Client: The target is a ferritin-like domain-containing protein from Actinomycetota, possibly just one domain of it: MASRRHLYDIFNQFLRLARTAKLQYEQHLTDIDHEPAQSILANIINEENQHIQWLVTGIEDAGGIPAADHYDTVNPEVFEHMMRANYDLESQIVSEYELHLEEIWDPQLRALAEVILKQARSHKEEFRGLLEDFGTDELMDETG

The starting nanobody, numbered sequentially along its chain, is: EVQLVESGGGLVQAGGSLRLSCVASGIIVENSLLAWYRQPPGNERDWVATIILDRRTYADSVKGRFTVSRDNAKNTLYLQMNSLEPEDTATYYCWDFNNRIWGQGTLVTVSS

Modelled complex:
């Protein structure tokens, strides 16, 4: 079982990823003009805001200090590359949660992590769907 | 103001069933991490069940007997308790994770 300090360190990794996702998706949202993708990104951003709130509360409850920083975002010019970057980031988020899930002994924090993981998997599939729709049939070059 | 109000406790025979309710205001139950805890007489509060979105988890001692659920239209959390045992006697509390708010509790007494 993870110590309390180890648990707050795990959750700060999760928090940094959530902050990175929010920032990256916000930057992409401002750069695209495809209304369905804008709606998907806006919804995912709302869920990332909720994840950030939950993670901050969980870290504080564990006696830690929530991280305020984030990792580098990836902001390409081409719509398809944006969605690829977003898919990759959600894949990293899924991997981090899967790696640590069994170490989260606290029942409230474990339930929280499981929900975020499920939503991250759903985000990943949303970006996969956008890649498939725009890369195969409907996608024209969306960059200026 | 966040407020949680439990109801539905009472005296029940061993083997019986009871459903507890927790009516919430100031939060949206659908989006909240909510939990049931219980405090047996003379003991500390023990975790019973958690619900967040479609995820439901339970303490080993109540698995298969208790079910947590919610009604989003009524902004209400439920705990269905089946096959009750005298060891289930406790004051039951609902709890909101984000605001760290407890309800007032509802007493469940299971007689043998």
């Amino acid at each position: 079982m993870a110590s309390r300090r180890h648990l707050y360190d795990i959750f700060n990794q999760f928090l940094r990823l959530a902050r990175t996702a929010k920032l990256q998706y916000e930057q992409h949202l401002t750069d695209i003009d495809h209304e369905p993708a804008q709606s998907i990104l806006a919804n995912i951003i709302n869920e990332e805001n909720q994840h950030i709130q939950w993670l901050v509360t969980g870290i504080e409850d564990a006696g830690g200090i929530p991280a305020a920083d984030h990792y580098d975002t990836v902001n390409p010019e081409v719509f398809e590359h944006m969605m690829r970057a977003n898919y990759d980031l959600e894949s990293q988020i899924v991997s981090e949660y899967e790696l640590h899930l069994e170490e989260i002994w606290d029942p409230q924090l474990r339930a929280l992590a499981e929900v975020i993981l499920k939503q991250a998997r759903s985000h990943k599939e949303e970006f996969r769907g956008l890649l498939e729709d725009f890369g195969t049939d409907e996608l024209m070059d969306e960059t200026g | 103001e966040v407020q949680l109000v439990e109801s539905g406790g009472g005296l029940v025979q061993a083997g019986g069933s009871l459903r507890l309710s927790c009516v919430a205001s100031g939060i949206i139950v659908e989006n909240s991490l909510l939990a049931w805890y219980r405090q047996p007489p003379g003991n500390e509060r023990d975790w019973v069940a958690t619900i967040i979105l479609d995820r439901r988890t339970y303490a080993d001692s109540v698995k298969g007997r208790f079910t947590v659920s919610r009604d989003n239209a009524k902004n209400t959390l439920y705990l269905q308790m089946n096959s009750l045992e005298p060891e289930d006697t406790a004051t039951y509390y609902c709890w909101d994770f984000n605001n760290r708010i407890w309800g007032q509790g509802t007493l469940v007494t299971v007689s043998s």

Where do they meet?

Consultant: On a helical surface of the target, formed by residues from Q50 to D61 and from P107 to Q119. All structures here are predictions, and every change in binding is a computed estimate, not a measurement.

Client: What does N31S do in the binder's CDR1?

Consultant: It is predicted to be tolerated, with no real gain. Asparagine only grazes target W54, and serine brushes W54 and Q50, so little seems to rest on either side chain. The starting design remains the current lead.

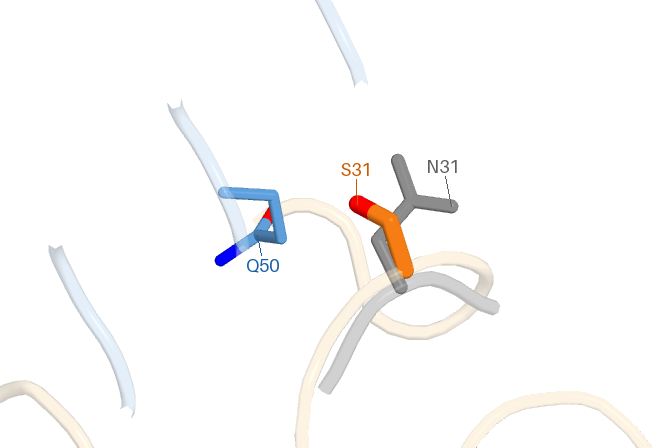
N31S near target Q50, with the old side chain in gray, the new one in orange and target residues in blue. Throughout, dashed lines are the polar contacts of just the one model drawn; the description keeps to bonds found in a majority of the models.

Client: And L33F, in the same loop?

Consultant: That is predicted to stabilize the complex greatly. Leucine lies against target Q108 and L112, whereas phenylalanine keeps L112 and reaches W54. A flat aromatic ring probably fills the space between those hydrophobic residues better. Nearby, binder I52 gains contact with L112 as F97 loses it. This mutant becomes the current lead.

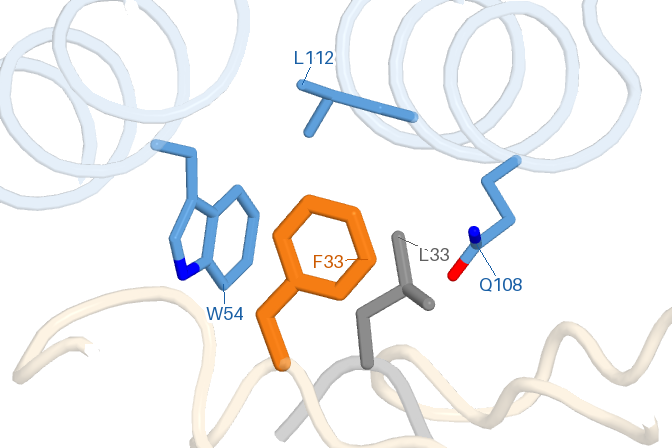
L33F with target W54, Q108 and L112.

Client: How does F97Q fare in CDR3?

Consultant: It is predicted to be advantageous and is carried forward. Phenylalanine rests against target T57 and Q108, with a backbone hydrogen bond to T57. Glutamine gives up Q108 but still touches and hydrogen-bonds to T57. Its amide may suit that polar neighbor in this setting.

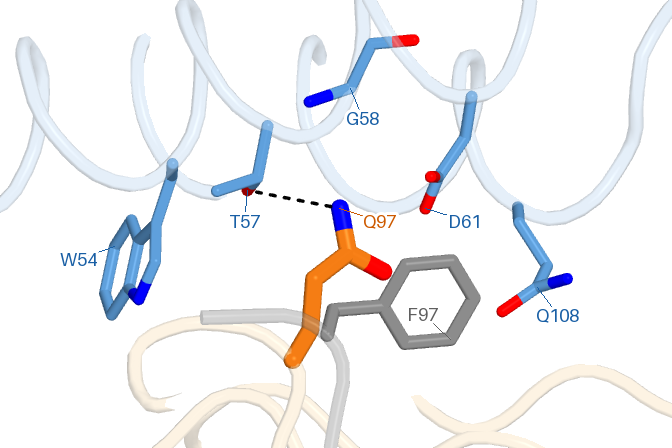
F97Q among target W54, T57, G58, D61 and Q108.

Client: What about N98Q, next door?

Consultant: This edit is predicted to stabilize the complex, so it joins the current lead. Both amides hydrogen-bond to target Q53 and W54, but glutamine also lies against Q53, and binder Q97 gains a hydrogen bond to the W54 backbone. The extra methylene plausibly lets the loop sit more snugly.

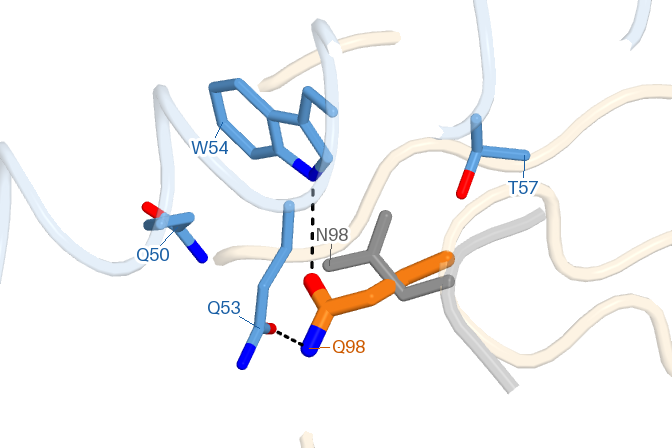
N98Q with target Q50, Q53, W54 and T57.

Client: What happens with T50K in CDR2?

Consultant: It is predicted to be severely damaging, and we keep threonine. That small side chain nestles against target Q108 and hydrogen-bonds to it. The lysine mutant has no reliable predicted arrangement, so its contacts are unknown. A long, charged chain may simply not fit there.

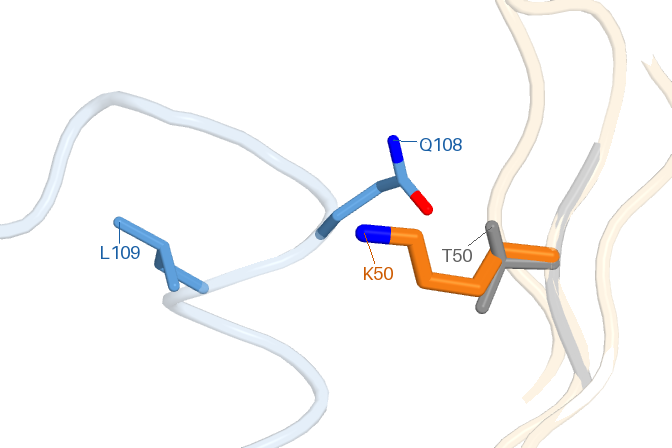
T50K laid onto the earlier design's pose, near target Q108 and L109.

Client: And R55K, also in CDR2?

Consultant: The swap is predicted to be neutral, leaving the current lead unchanged. Lysine, like arginine, runs along target A111 and V115 and forms a salt bridge with E114. A hydrocarbon stalk with a positive tip appears to be enough.

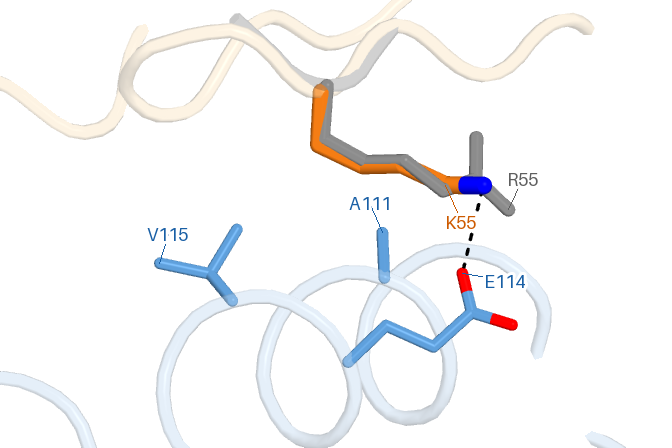
R55K with target A111, E114 and V115.

Client: How about T57V in the binder's CDR2?

Consultant: It is predicted to be tolerated, without enough benefit to adopt. Threonine touches target A111, and the similarly shaped valine touches both A111 and P107. The hydroxyl seems dispensable beside these nonpolar residues.

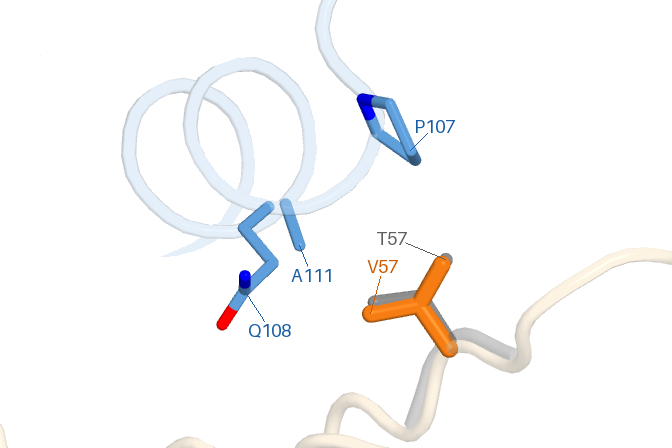
T57V near target P107, Q108 and A111.

Client: What does E30R/R55K/Q97F/Q98L do across the three CDRs?

Consultant: The combination is predicted to destabilize the complex and is set aside. Binder position 30 makes no lasting contact either way, and K55 preserves the salt bridge. F97 trades a hydrogen bond to the target W54 backbone for broader contact with W54, T57 and G58. L98 still touches target Q53 but cannot hydrogen-bond through its side chain. Binder W47 also loses its hydrogen bond to Q108. Those polar losses could matter, but no single edit can be blamed.

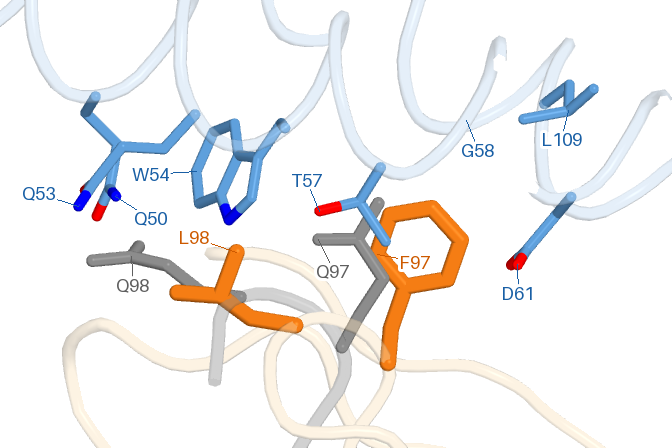
Q97F/Q98L with target residues including Q53, W54, T57 and G58.

Client: And W95H, at the base of CDR3?

Consultant: That is predicted to be damaging, so the current lead stands. Tryptophan only skims target D61, and histidine has no persistent contact. The effect may be indirect: binder F33 loses target L112, while Q97 leaves W54 and T57 and hydrogen-bonds to Q108. In this background, the larger ring may help position its neighbors.

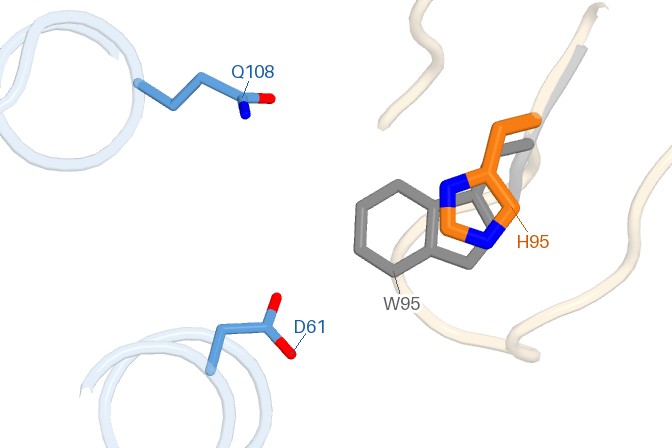
W95H near target D61 and Q108.

Client: What of N31T/F33M/R55K/Q97F?

Consultant: A large destabilization of the complex is predicted, and none of it is kept. The backbone hydrogen bond from binder position 31 to target Q50 disappears, as do those from Q97 and Q98 to W54. K55 keeps its partners, and F97 spreads over W54, T57 and G58. M33 still reaches W54 and L112, though a flexible chain may fill that space less well than a ring. The individual costs cannot be separated.

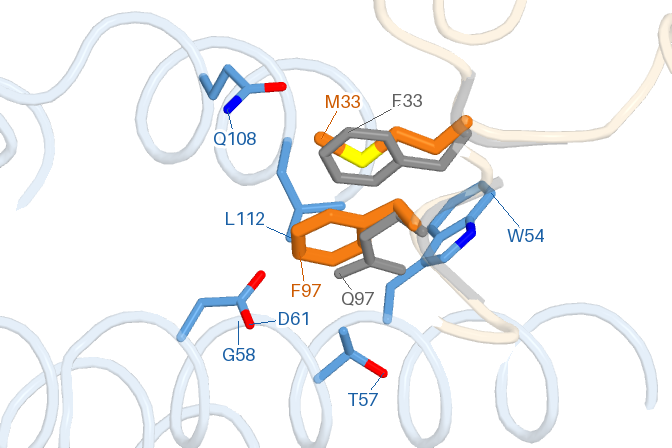
Q97F/F33M with target residues including W54, T57, G58 and L112.

Client: How does Q98T do in CDR3?

Consultant: It is predicted to be tolerated, and glutamine stays. Threonine keeps contact with target Q53 but loses the hydrogen bonds to Q53 and W54. Those bonds therefore look optional. Contact with Q53, which asparagine lacks, may count for more.

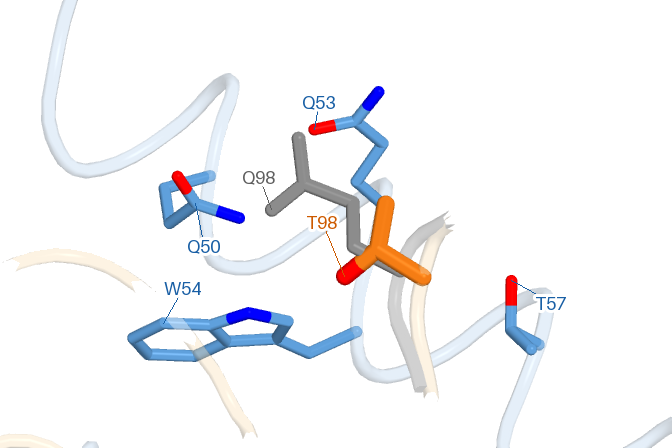
Q98T with target Q50, Q53, W54 and T57.

Client: And R100I, further along CDR3?

Consultant: This mutant is predicted to destabilize the complex sharply and is dropped. Arginine lies against target T57 and forms salt bridges with E60 and D61. With isoleucine, the prediction settles on no dependable placement. The likely cause is that a short, uncharged side chain cannot pair with that acidic patch.

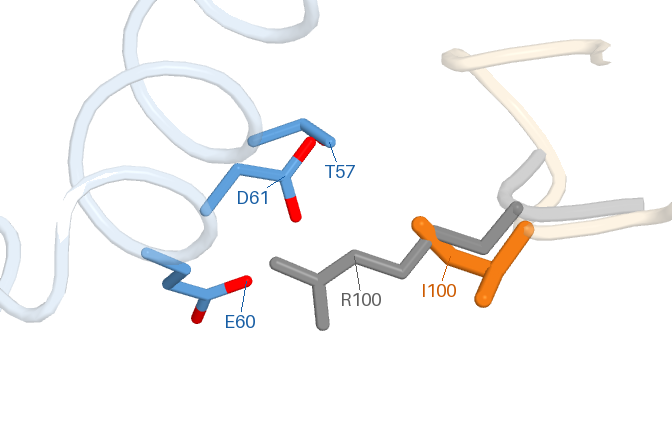
R100I laid onto the earlier design's pose, near target T57, E60 and D61.

Client: What does T57K do in the binder's CDR2?

Consultant: It is predicted to be highly damaging, so we stay with the current lead. Lysine keeps threonine's contact with target A111, adds P107 and even forms a salt bridge with E114. Elsewhere, though, the hydrogen bonds from binder W47 to Q108 and from Q97 to W54 vanish. The long chain may shift the binder, and E114 already has R55 as a partner. The contacts do not fully explain so large a loss.

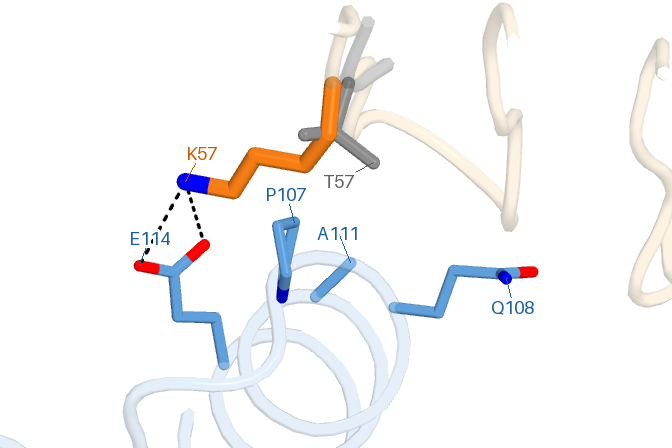
T57K with target P107, Q108, A111 and E114.

Client: What about R56K/T57V/W95H/Q97F, across CDR2 and CDR3?

Consultant: Together they are predicted to stabilize the complex, and all four enter the current lead. Neither K56 nor H95 holds a contact with the target, and V57 touches A111 as threonine does. F97 covers target W54, T57 and G58, while the hydrogen bonds from binder positions 97 and 98 to W54 are lost.

The contacts do not readily explain the gain. W95H alone is predicted to be damaging, and Q97F also appears in unfavorable combinations. Perhaps a smaller residue at 95 complements a ring at 97, but no mutant isolates that pairing.

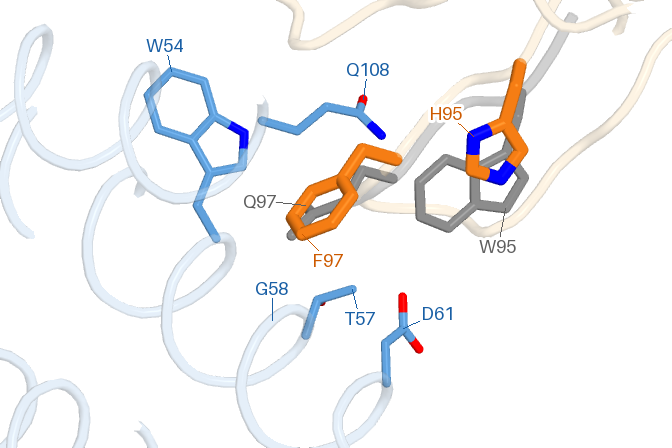
Q97F/W95H with target W54, T57, G58, D61 and Q108.

Client: And I52M in CDR2?

Consultant: The edit is predicted to be very damaging, and isoleucine is retained. It bridges target W54, A111, L112 and V115, whereas methionine misses W54. Binder Q98 also shifts its hydrogen bonds from Q50 and Q53 to target T57 and the W54 backbone. A branched side chain probably fits this hydrophobic patch more firmly than a flexible, linear one.

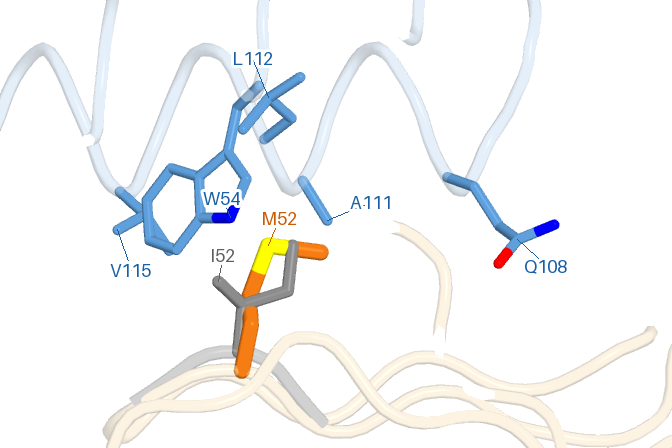
I52M among target W54, Q108, A111, L112 and V115.

Client: How does S32K/F33W/D54S/F97D fare across the CDRs?

Consultant: It is predicted to destabilize the complex strongly and is not adopted. W33 keeps target W54 and L112, extends to T57 and G58, and hydrogen-bonds to Q108. But K32 loses serine's faint touch on W54, S54 loses the salt bridge to target K118, and D97 only grazes T57 and Q108 where phenylalanine sat closely. An aspartate near target E60 and D61 may also be repelled. Any of these edits could contribute.

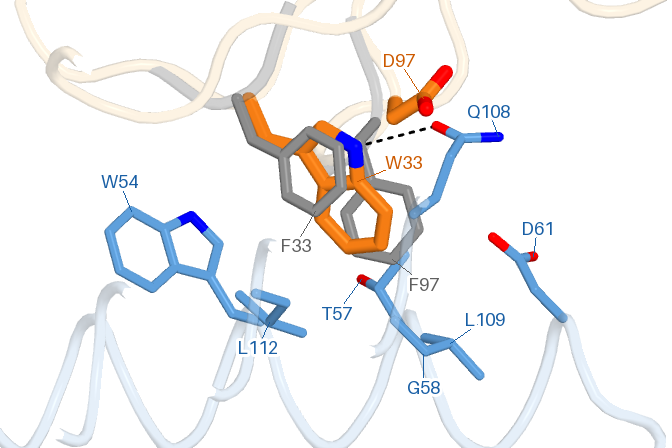
F33W/F97D with target residues including W54, T57, G58, Q108 and L112.

Client: Which design is best overall?

Consultant: The one carrying L33F/R56K/T57V/W95H/N98Q, with position 97 back at its original phenylalanine. It is predicted to bind far better than the start, with a confidently modelled interface.

Its sequence is: EVQLVESGGGLVQAGGSLRLSCVASGIIVENSFLAWYRQPPGNERDWVATIILDRKVYADSVKGRFTVSRDNAKNTLYLQMNSLEPEDTATYYCHDFQNRIWGQGTLVTVSS

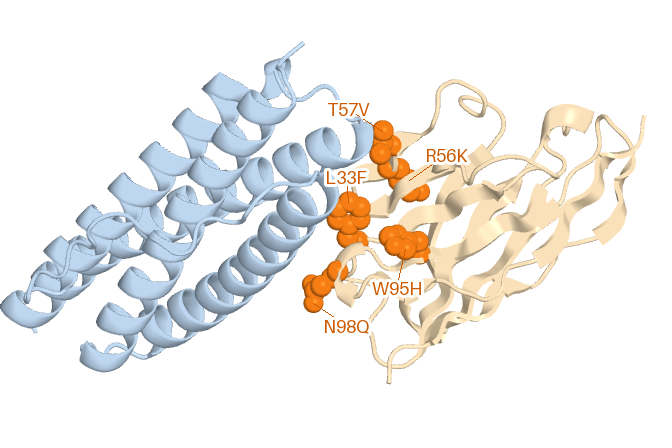
The final complex, with the target in pale blue, the binder in pale orange and side chains that differ from the start as orange spheres.

Client: So what does this target want from a binder?

Consultant: The predictions favor a closely fitted hydrophobic center, with binder F33 against target W54 and L112, and branched I52 spanning W54, A111, L112 and V115. Beside it, target Q108 takes hydrogen bonds from the small T50 and from framework Y37 and W47.

Around that center, they favor matched charges: binder R100 for target E60 and D61, and arginine or lysine at 55 for E114. Binder D54 pairs with K118, though its value is not tested alone. Binder position 57 suits compact threonine or valine, and 98 suits glutamine or threonine against target Q53. Positions 95 and 97 are best judged together, since the preferred residues appear to depend on their surroundings.

The predictions disfavor lysine at binder positions 50 and 57, methionine at 52, and replacing R100 with a hydrophobic residue such as isoleucine. An added salt bridge or a broader contact need not help if the surrounding fit suffers.